Shaping a minibinder for a methyl-accepting transducer domain

A binder at this site has to cover leucine, isoleucine and valine side chains spread along helices while accommodating the charged and polar groups between them. The target is a methyl-accepting transducer domain-containing protein from a Candidatus Lokiarchaeota archaeon, and the binder is a three-helix protein of 68 residues.

Target sequence: MQIITNISDQTNLLALNASIEAGRAGEQGRGFAVVADEVRKLAEESKSAVRETNDKIRNVISKINSSFSSMEGISAPAEQQTASMEEVTATAHKLGTLAEGLKNSLKSDR

Starting binder: SSARDQLDELSKGVAKEKKKVKKALKDNPDNDNLKEVIDDLEDIEDILESLKTGKGGPSQLDVAAFLS

The two are predicted to dock like this:
Amino acid sequence: MQIITNISDQTNLLALNASIEAGRAGEQGRGFAVVADEVRKLAEESKSAVRETNDKIRNVISKINSSFSSMEGISAPAEQQTASMEEVTATAHKLGTLAEGLKNSLKSDR
Amino acid sequence: SSARDQLDELSKGVAKEKKKVKKALKDNPDNDNLKEVIDDLEDIEDILESLKTGKGGPSQLDVAAFLS
């Protein structure tokens, strides 16, 4: 949390720096390298946030599965609880697929 | 971009899943795991919002995808 978690602010500052360095056309090589390194760091932080999201969704799926397992053996309320948890579980797996797809979009960018 | 489209789909899915888990918690109020799931989904929403943030500029996710 105290580490910069506002990736939007970093991107805005980087865009401003890129604009300033572009205006200094005669020293493009040095200024551009500084901006490129900052963009690279922002890209790595974004990829890390996506990996964290993927891991958290996997944990959510695990907790939902545990909730489903702990509901076994209950009477008629268990049948409604089971139906509700099956729906939650199915959509949680869709989230896992979406999160994996997002992560792979950042890896396969070549 | 594909990454932005997938981020949008994931954000919508997380919001929908949070609503479904809240309904399931009403039907199963003693299930502490579902309370934890709601907290986790809220954390995920915060992360995804940070990735989506842009005041009219490209998102951080678009920058990451462009450079990857």
């Amino acid at each position: 949390m105290q580490i910069i978690t506002n990736i939007s602010d970093q991107t805005n500052l980087l865009a401003l720096n890129a604009s300033i360095e572009a205006g200094r056309a005669g020293e493009q090589g040095r200024g551009f390298a500084v901006v490129a390194d900052e963009v690279r760091k922002l890209a790595e932080e974004s990829k890390s946030a996506v990996r964290e999201t993927n891991d958290k969704i996997r944990n959510v799926i695990s907790k939902i599965n545990s909730s489903f397992s702990s509901m076994e053996g209950i009477s008629a309320p268990a049948e409604q609880q089971t139906a509700s948890m099956e729906e939650v579980t199915a959509t949680a797996h869709k989230l896992g697929t979406l999160a994996e797809g997002l992560k792979n979009s950042l890896k396969s960018d070549r | 971009s594909s990454a932005r489209d997938q981020l949008d789909e994931l954000s919508k899915g997380v919001a929908k899943e949070k609503k479904k888990v809240k309904k399931a918690l009403k039907d199963n109020p003693d299930n502490d795991n579902l309370k934890e799931v709601i907290d986790d989904l809220e954390d995920i929403e915060d992360i995804l919002e940070s990735l989506k943030t842009g005041k009219g500029g490209p998102s951080q996710l678009d920058v990451a995808a462009f450079l990857s």

Every structure and every effect on binding here is computed, not measured. Each candidate is compared with the working design, the best binder so far.

Q: What follows from L10N/S68N, in the binder's first helix and at its tail?

A: Binding is predicted to weaken sharply. Binder L10 normally rests against target L95, L98 and A99, and binder S68 hydrogen-bonds to the backbone of target L106. The candidate cannot be placed reliably. A polar amide probably suits the leucine patch poorly, though either change could be responsible.

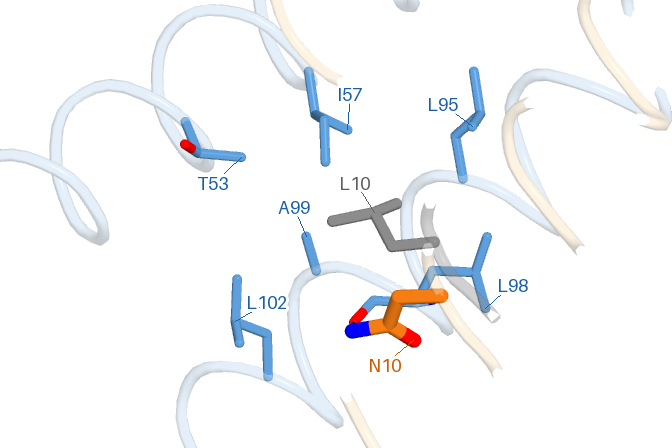
L10N near target L95, L98 and A99, with the old side chain gray, the new one orange and target residues blue. The close-ups each come from a single predicted structure, whose polar contacts are dashed; the description keeps to bonds found in a majority of the models.

Q: How does E9A/L10A, a pair in the first helix, fare?

A: The modelled interaction gets much weaker, with no dependable binding arrangement. Both original side chains lie against target L98, so shortening them plausibly uncovers the leucine patch, but their effects cannot be separated.

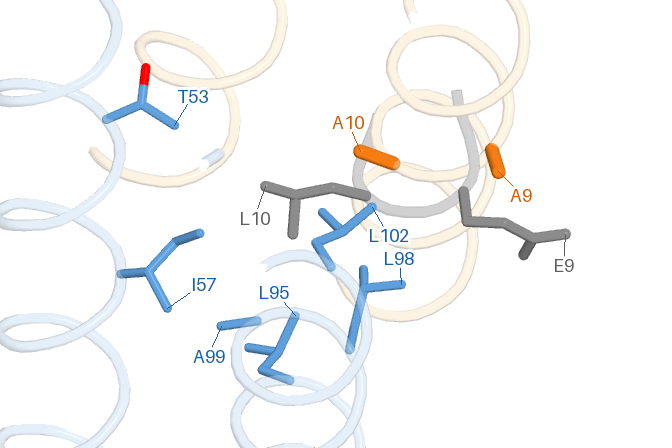
E9A/L10A beside target L95, L98, A99 and L102.

Q: What does E36T do in the second helix?

A: It is predicted to weaken binding greatly. Binder E36 forms a salt bridge with target K63, which short, neutral threonine cannot reproduce. The candidate's position is uncertain, suggesting that this charge pair helps anchor the helix.

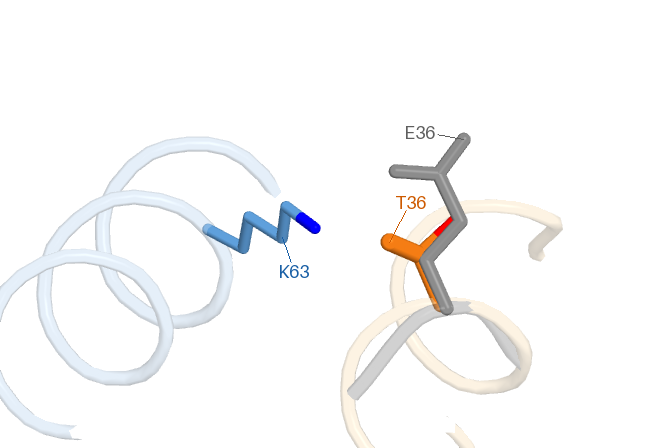
E36T and target K63, with the candidate overlaid on the earlier pose.

Q: And V14E/D43N, spanning the first two helices?

A: This is expected to be a far weaker binder, and it docks unconvincingly. Binder V14 originally meets target L95, and binder D43 meets target K56. Adding charge beside a leucine and removing it beside a lysine may both cost something.

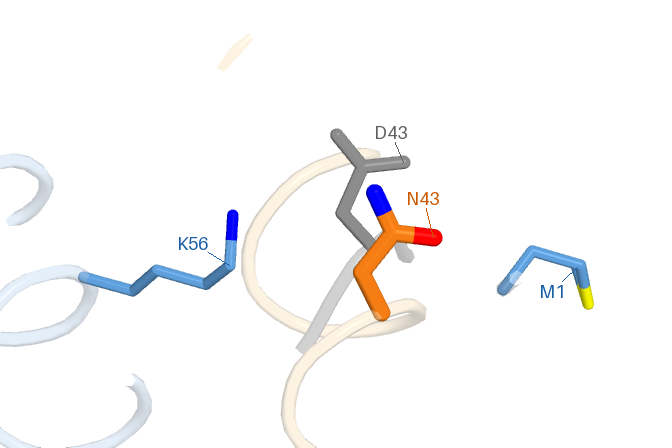
D43N near target M1 and K56.

Q: What happens with N31D, in the loop between those helices?

A: The modelled interaction gets stronger, and N31D enters the working design. Aspartate keeps asparagine's hydrogen bond to target S67, with less packing. Binder N33 gains contact with target K63, while some packing on target G101 and Q81 disappears. A carboxylate may accept the serine's hydrogen bond better than an amide.

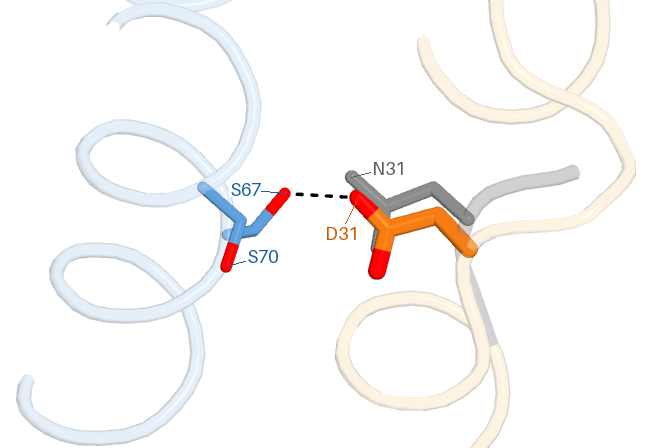
N31D beside target S67 and S70.

Q: Does V21A, in the first helix, matter?

A: Yes, predicted binding weakens greatly. Binder V21 only grazes target V88, and alanine only grazes target Q81, yet the binder shifts and its second helix loses contacts with target K56, K63 and S67. Valine may help position the helices, since its direct contact explains little.

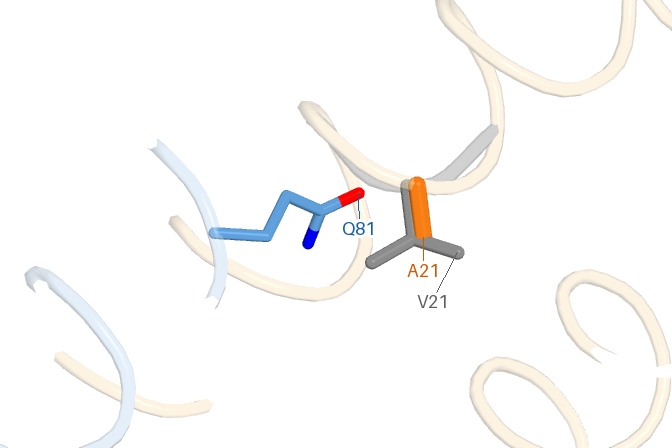
V21A near target Q81, with the old binder overlaid on the new pose.

Q: What comes of S50M, late in the second helix?

A: Predicted binding stays about level, so the change is not kept. Serine has no lasting partner, whereas methionine reaches target N6 and I7. The added contact brings no evident benefit.

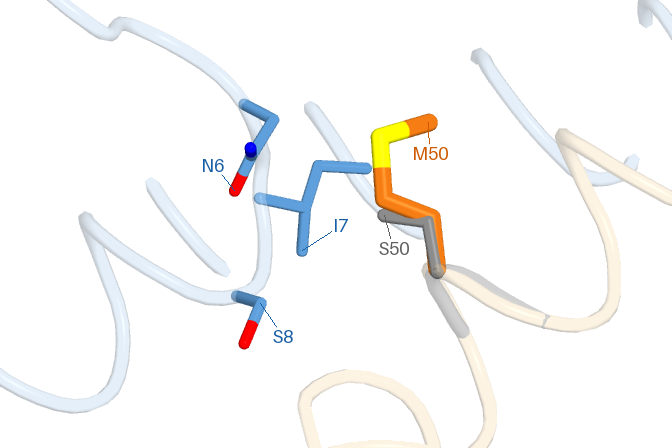
S50M near target N6, I7 and S8, with the old binder overlaid on the new pose.

Q: How does the loop take D31E?

A: The candidate is expected to be a weaker binder. Glutamate retains the hydrogen bond to target S67 and even adds packing, so the contacts do not explain the decline. With charge unchanged, the shorter aspartate may simply fit the loop better.

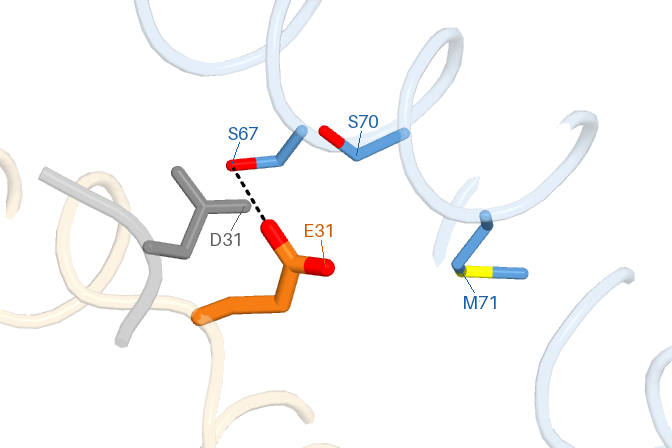
D31E beside target S67, S70 and M71.

Q: What about G13A, within the first helix?

A: The modelled interaction is essentially unchanged, and glycine stays. Alanine generally favors helices, but here it adds only a glancing contact with target L98 to an existing one with L95.

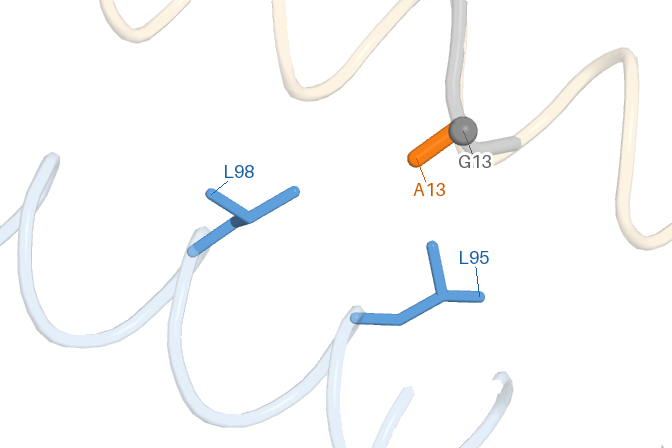
G13A near target L95 and L98.

Q: What is the effect of A64L in the third helix?

A: Binding is predicted to remain similar, and alanine is retained. Leucine keeps the contact with target A43 and extends to S46, K47 and L106. Meanwhile binder L7 leaves target L102, perhaps offsetting the gain.

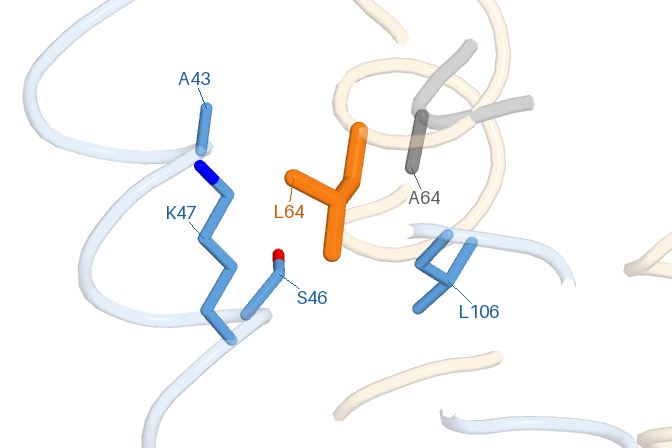
A64L among target A43, S46, K47 and L106.

Q: How does the second helix respond to V37D?

A: The modelled interaction gets far weaker, leaving no trustworthy placement. Binder V37 nestles against target V60, K63 and I64. Despite the nearby lysine, burying a carboxylate between hydrophobic side chains probably costs too much lost hydration.

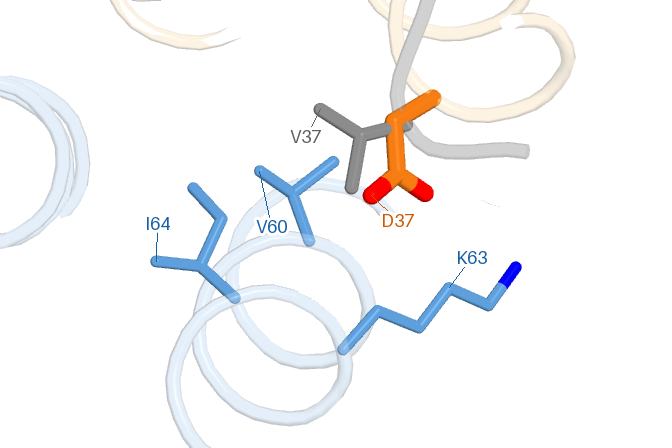
V37D near target V60, K63 and I64, with the candidate overlaid on the earlier pose.

Q: And L34V, near the start of that helix?

A: A much weaker binder is expected. Leucine spans target S67 and M85, while valine merely brushes S67, and binder L10 and V37 each lose some packing too. Valine is shorter and branches near the backbone, so hydrophobicity without reach seems insufficient.

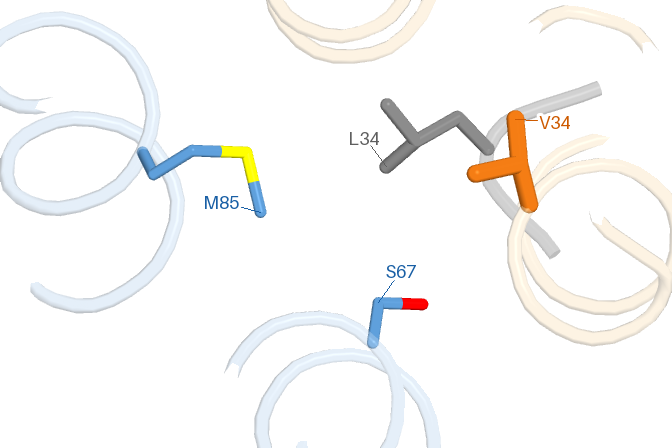
L34V beside target S67 and M85.

Q: What does Q60P do at the beginning of the third helix?

A: It is predicted to strengthen binding and joins N31D in the working design. Glutamine lies against target L42, whereas proline meets target I7 and T11, preserving the backbone hydrogen bond to S46. Binder T53, V63 and A64 also gain contacts. Proline is often tolerated at a helix start, and its rigid, nonpolar ring may settle this segment.

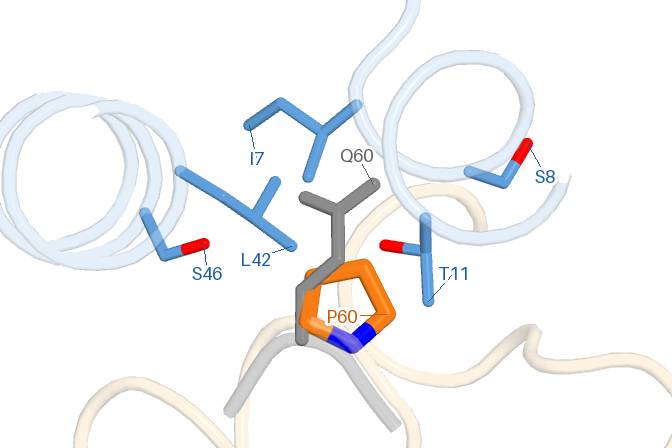
Q60P near target I7, T11, L42 and S46, with the old binder overlaid on the new pose.

Q: How does I44Q/S68Y, in the second helix and tail, turn out?

A: Predicted binding falls steeply, and the complex is poorly defined. Binder I44 ordinarily touches target K56 and I57, and binder S68 touches target L106. Lost hydrophobic packing, crowding by tyrosine, or both could explain it.

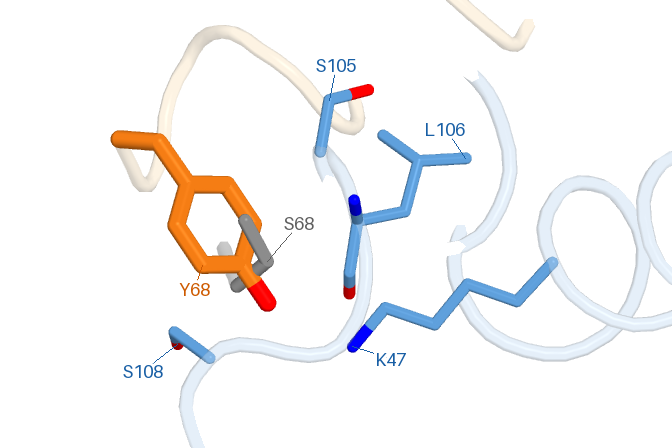
S68Y near target K47, S105 and L106, with the candidate overlaid on the earlier pose.

Q: What happens with L34H, back in the second helix?

A: The modelled interaction gets weaker. Histidine still reaches target M85 but gives up S67, and binder L41 loses target V60, although binder N33 gains hydrogen bonds. The polar ring seems only a partial substitute for leucine.

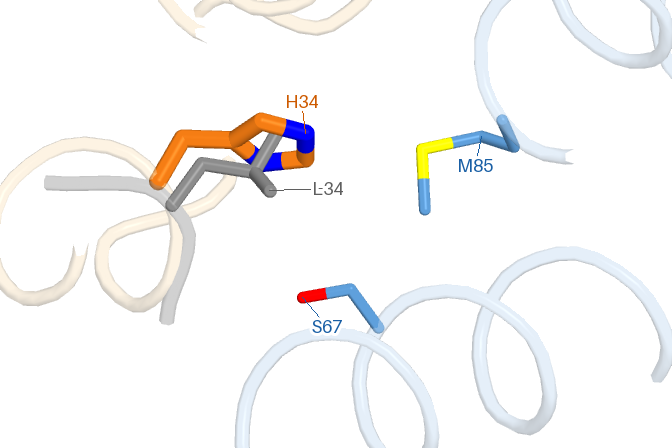
L34H beside target S67 and M85.

Q: Does D27G, at the end of the first helix, make a difference?

A: Predicted binding hardly moves, and aspartate stays. A backbone hydrogen bond to target Q81 gives way to a faint contact, suggesting that this bond contributes little.

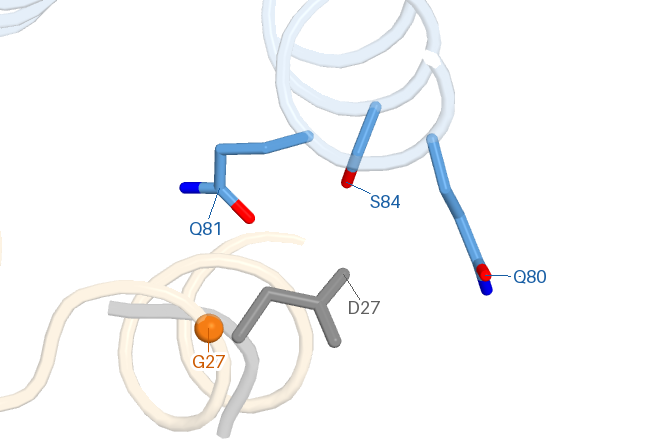
D27G near target Q80, Q81 and S84.

Q: What comes of D43Q in the second helix?

A: A comparable binder is expected, and the change is not adopted. The salt bridge to target K56 becomes a hydrogen bond, so a neutral polar partner appears adequate here.

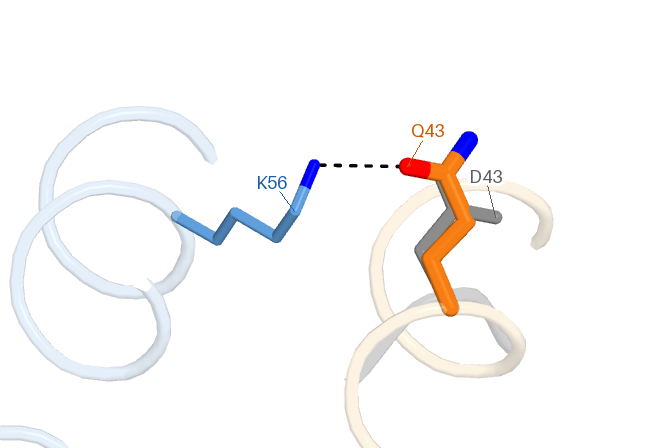
D43Q beside target K56.

Q: How does V14F/L34E fare across the first two helices?

A: It is predicted to weaken binding severely, with no credible docking. Phenylalanine may crowd target L95 where valine fits, and glutamate brings charge to where leucine meets target S67 and M85. Neither change is tested alone.

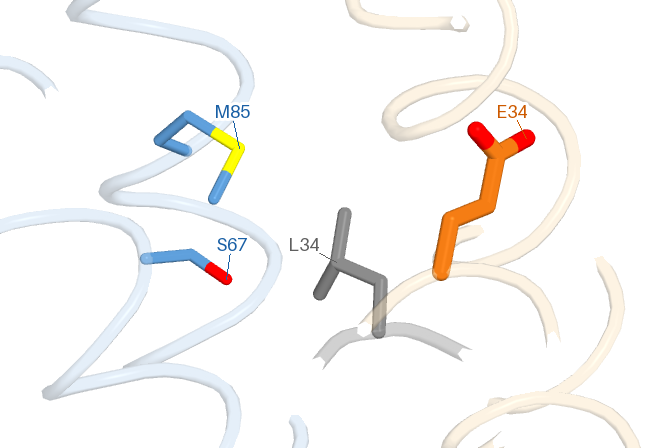
L34E near target S67 and M85.

Q: What follows from K20L/S50M, also in the first two helices?

A: The modelled interaction gets stronger, and both changes are kept. Leucine gives up lysine's salt bridge to target E87 but still lies against E87 and T91. Methionine settles against target I4, I7 and S8, a region serine only skims. Elsewhere, hydrogen bonds to target T91 and Q81 disappear, so added nonpolar packing may outweigh the polar losses. S50M alone is neutral in an earlier working design and K20L is never isolated, so the credit belongs to the pair.

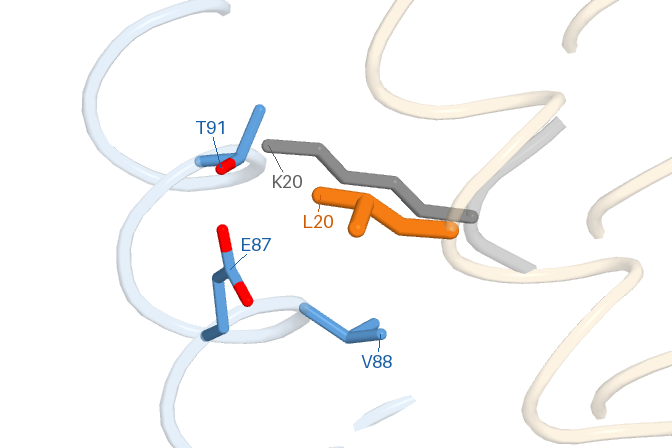
K20L beside target E87, V88 and T91.

The best design overall carries K20L/N31D/S50M/Q60P and is expected to be a much stronger binder than the starting one.

Final binder: SSARDQLDELSKGVAKEKKLVKKALKDNPDDDNLKEVIDDLEDIEDILEMLKTGKGGPSPLDVAAFLS

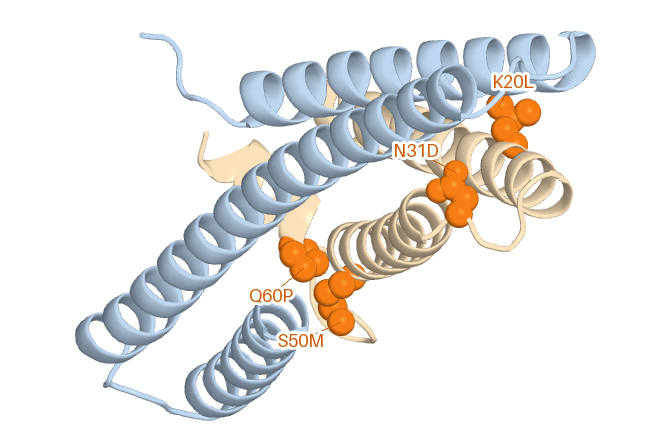
The final complex, with the target pale blue, the binder pale orange and side chains that differ from the start as orange spheres.

For this target, the predictions favor a hydrophobic binder face with well-placed acids at its edge. That means valine at binder positions 21 and 37 and leucine's reach at 34. Binder L10 and V14 on the target's leucine patch, and I44 beside target K56, probably need to stay nonpolar too, though that evidence comes from paired changes. Among the binder's acids, E36 is favored opposite target K63, and the short D31 beside target S67. Proline suits binder position 60, and L20 with M50 is favored as a pair.

Binder positions 13, 27, 43 and 64 each tolerate the single change tried there. The predictions argue against shrinking the main hydrophobic side chains, making them polar or charged, removing the E36 salt bridge, or assuming that extra contact alone means stronger binding.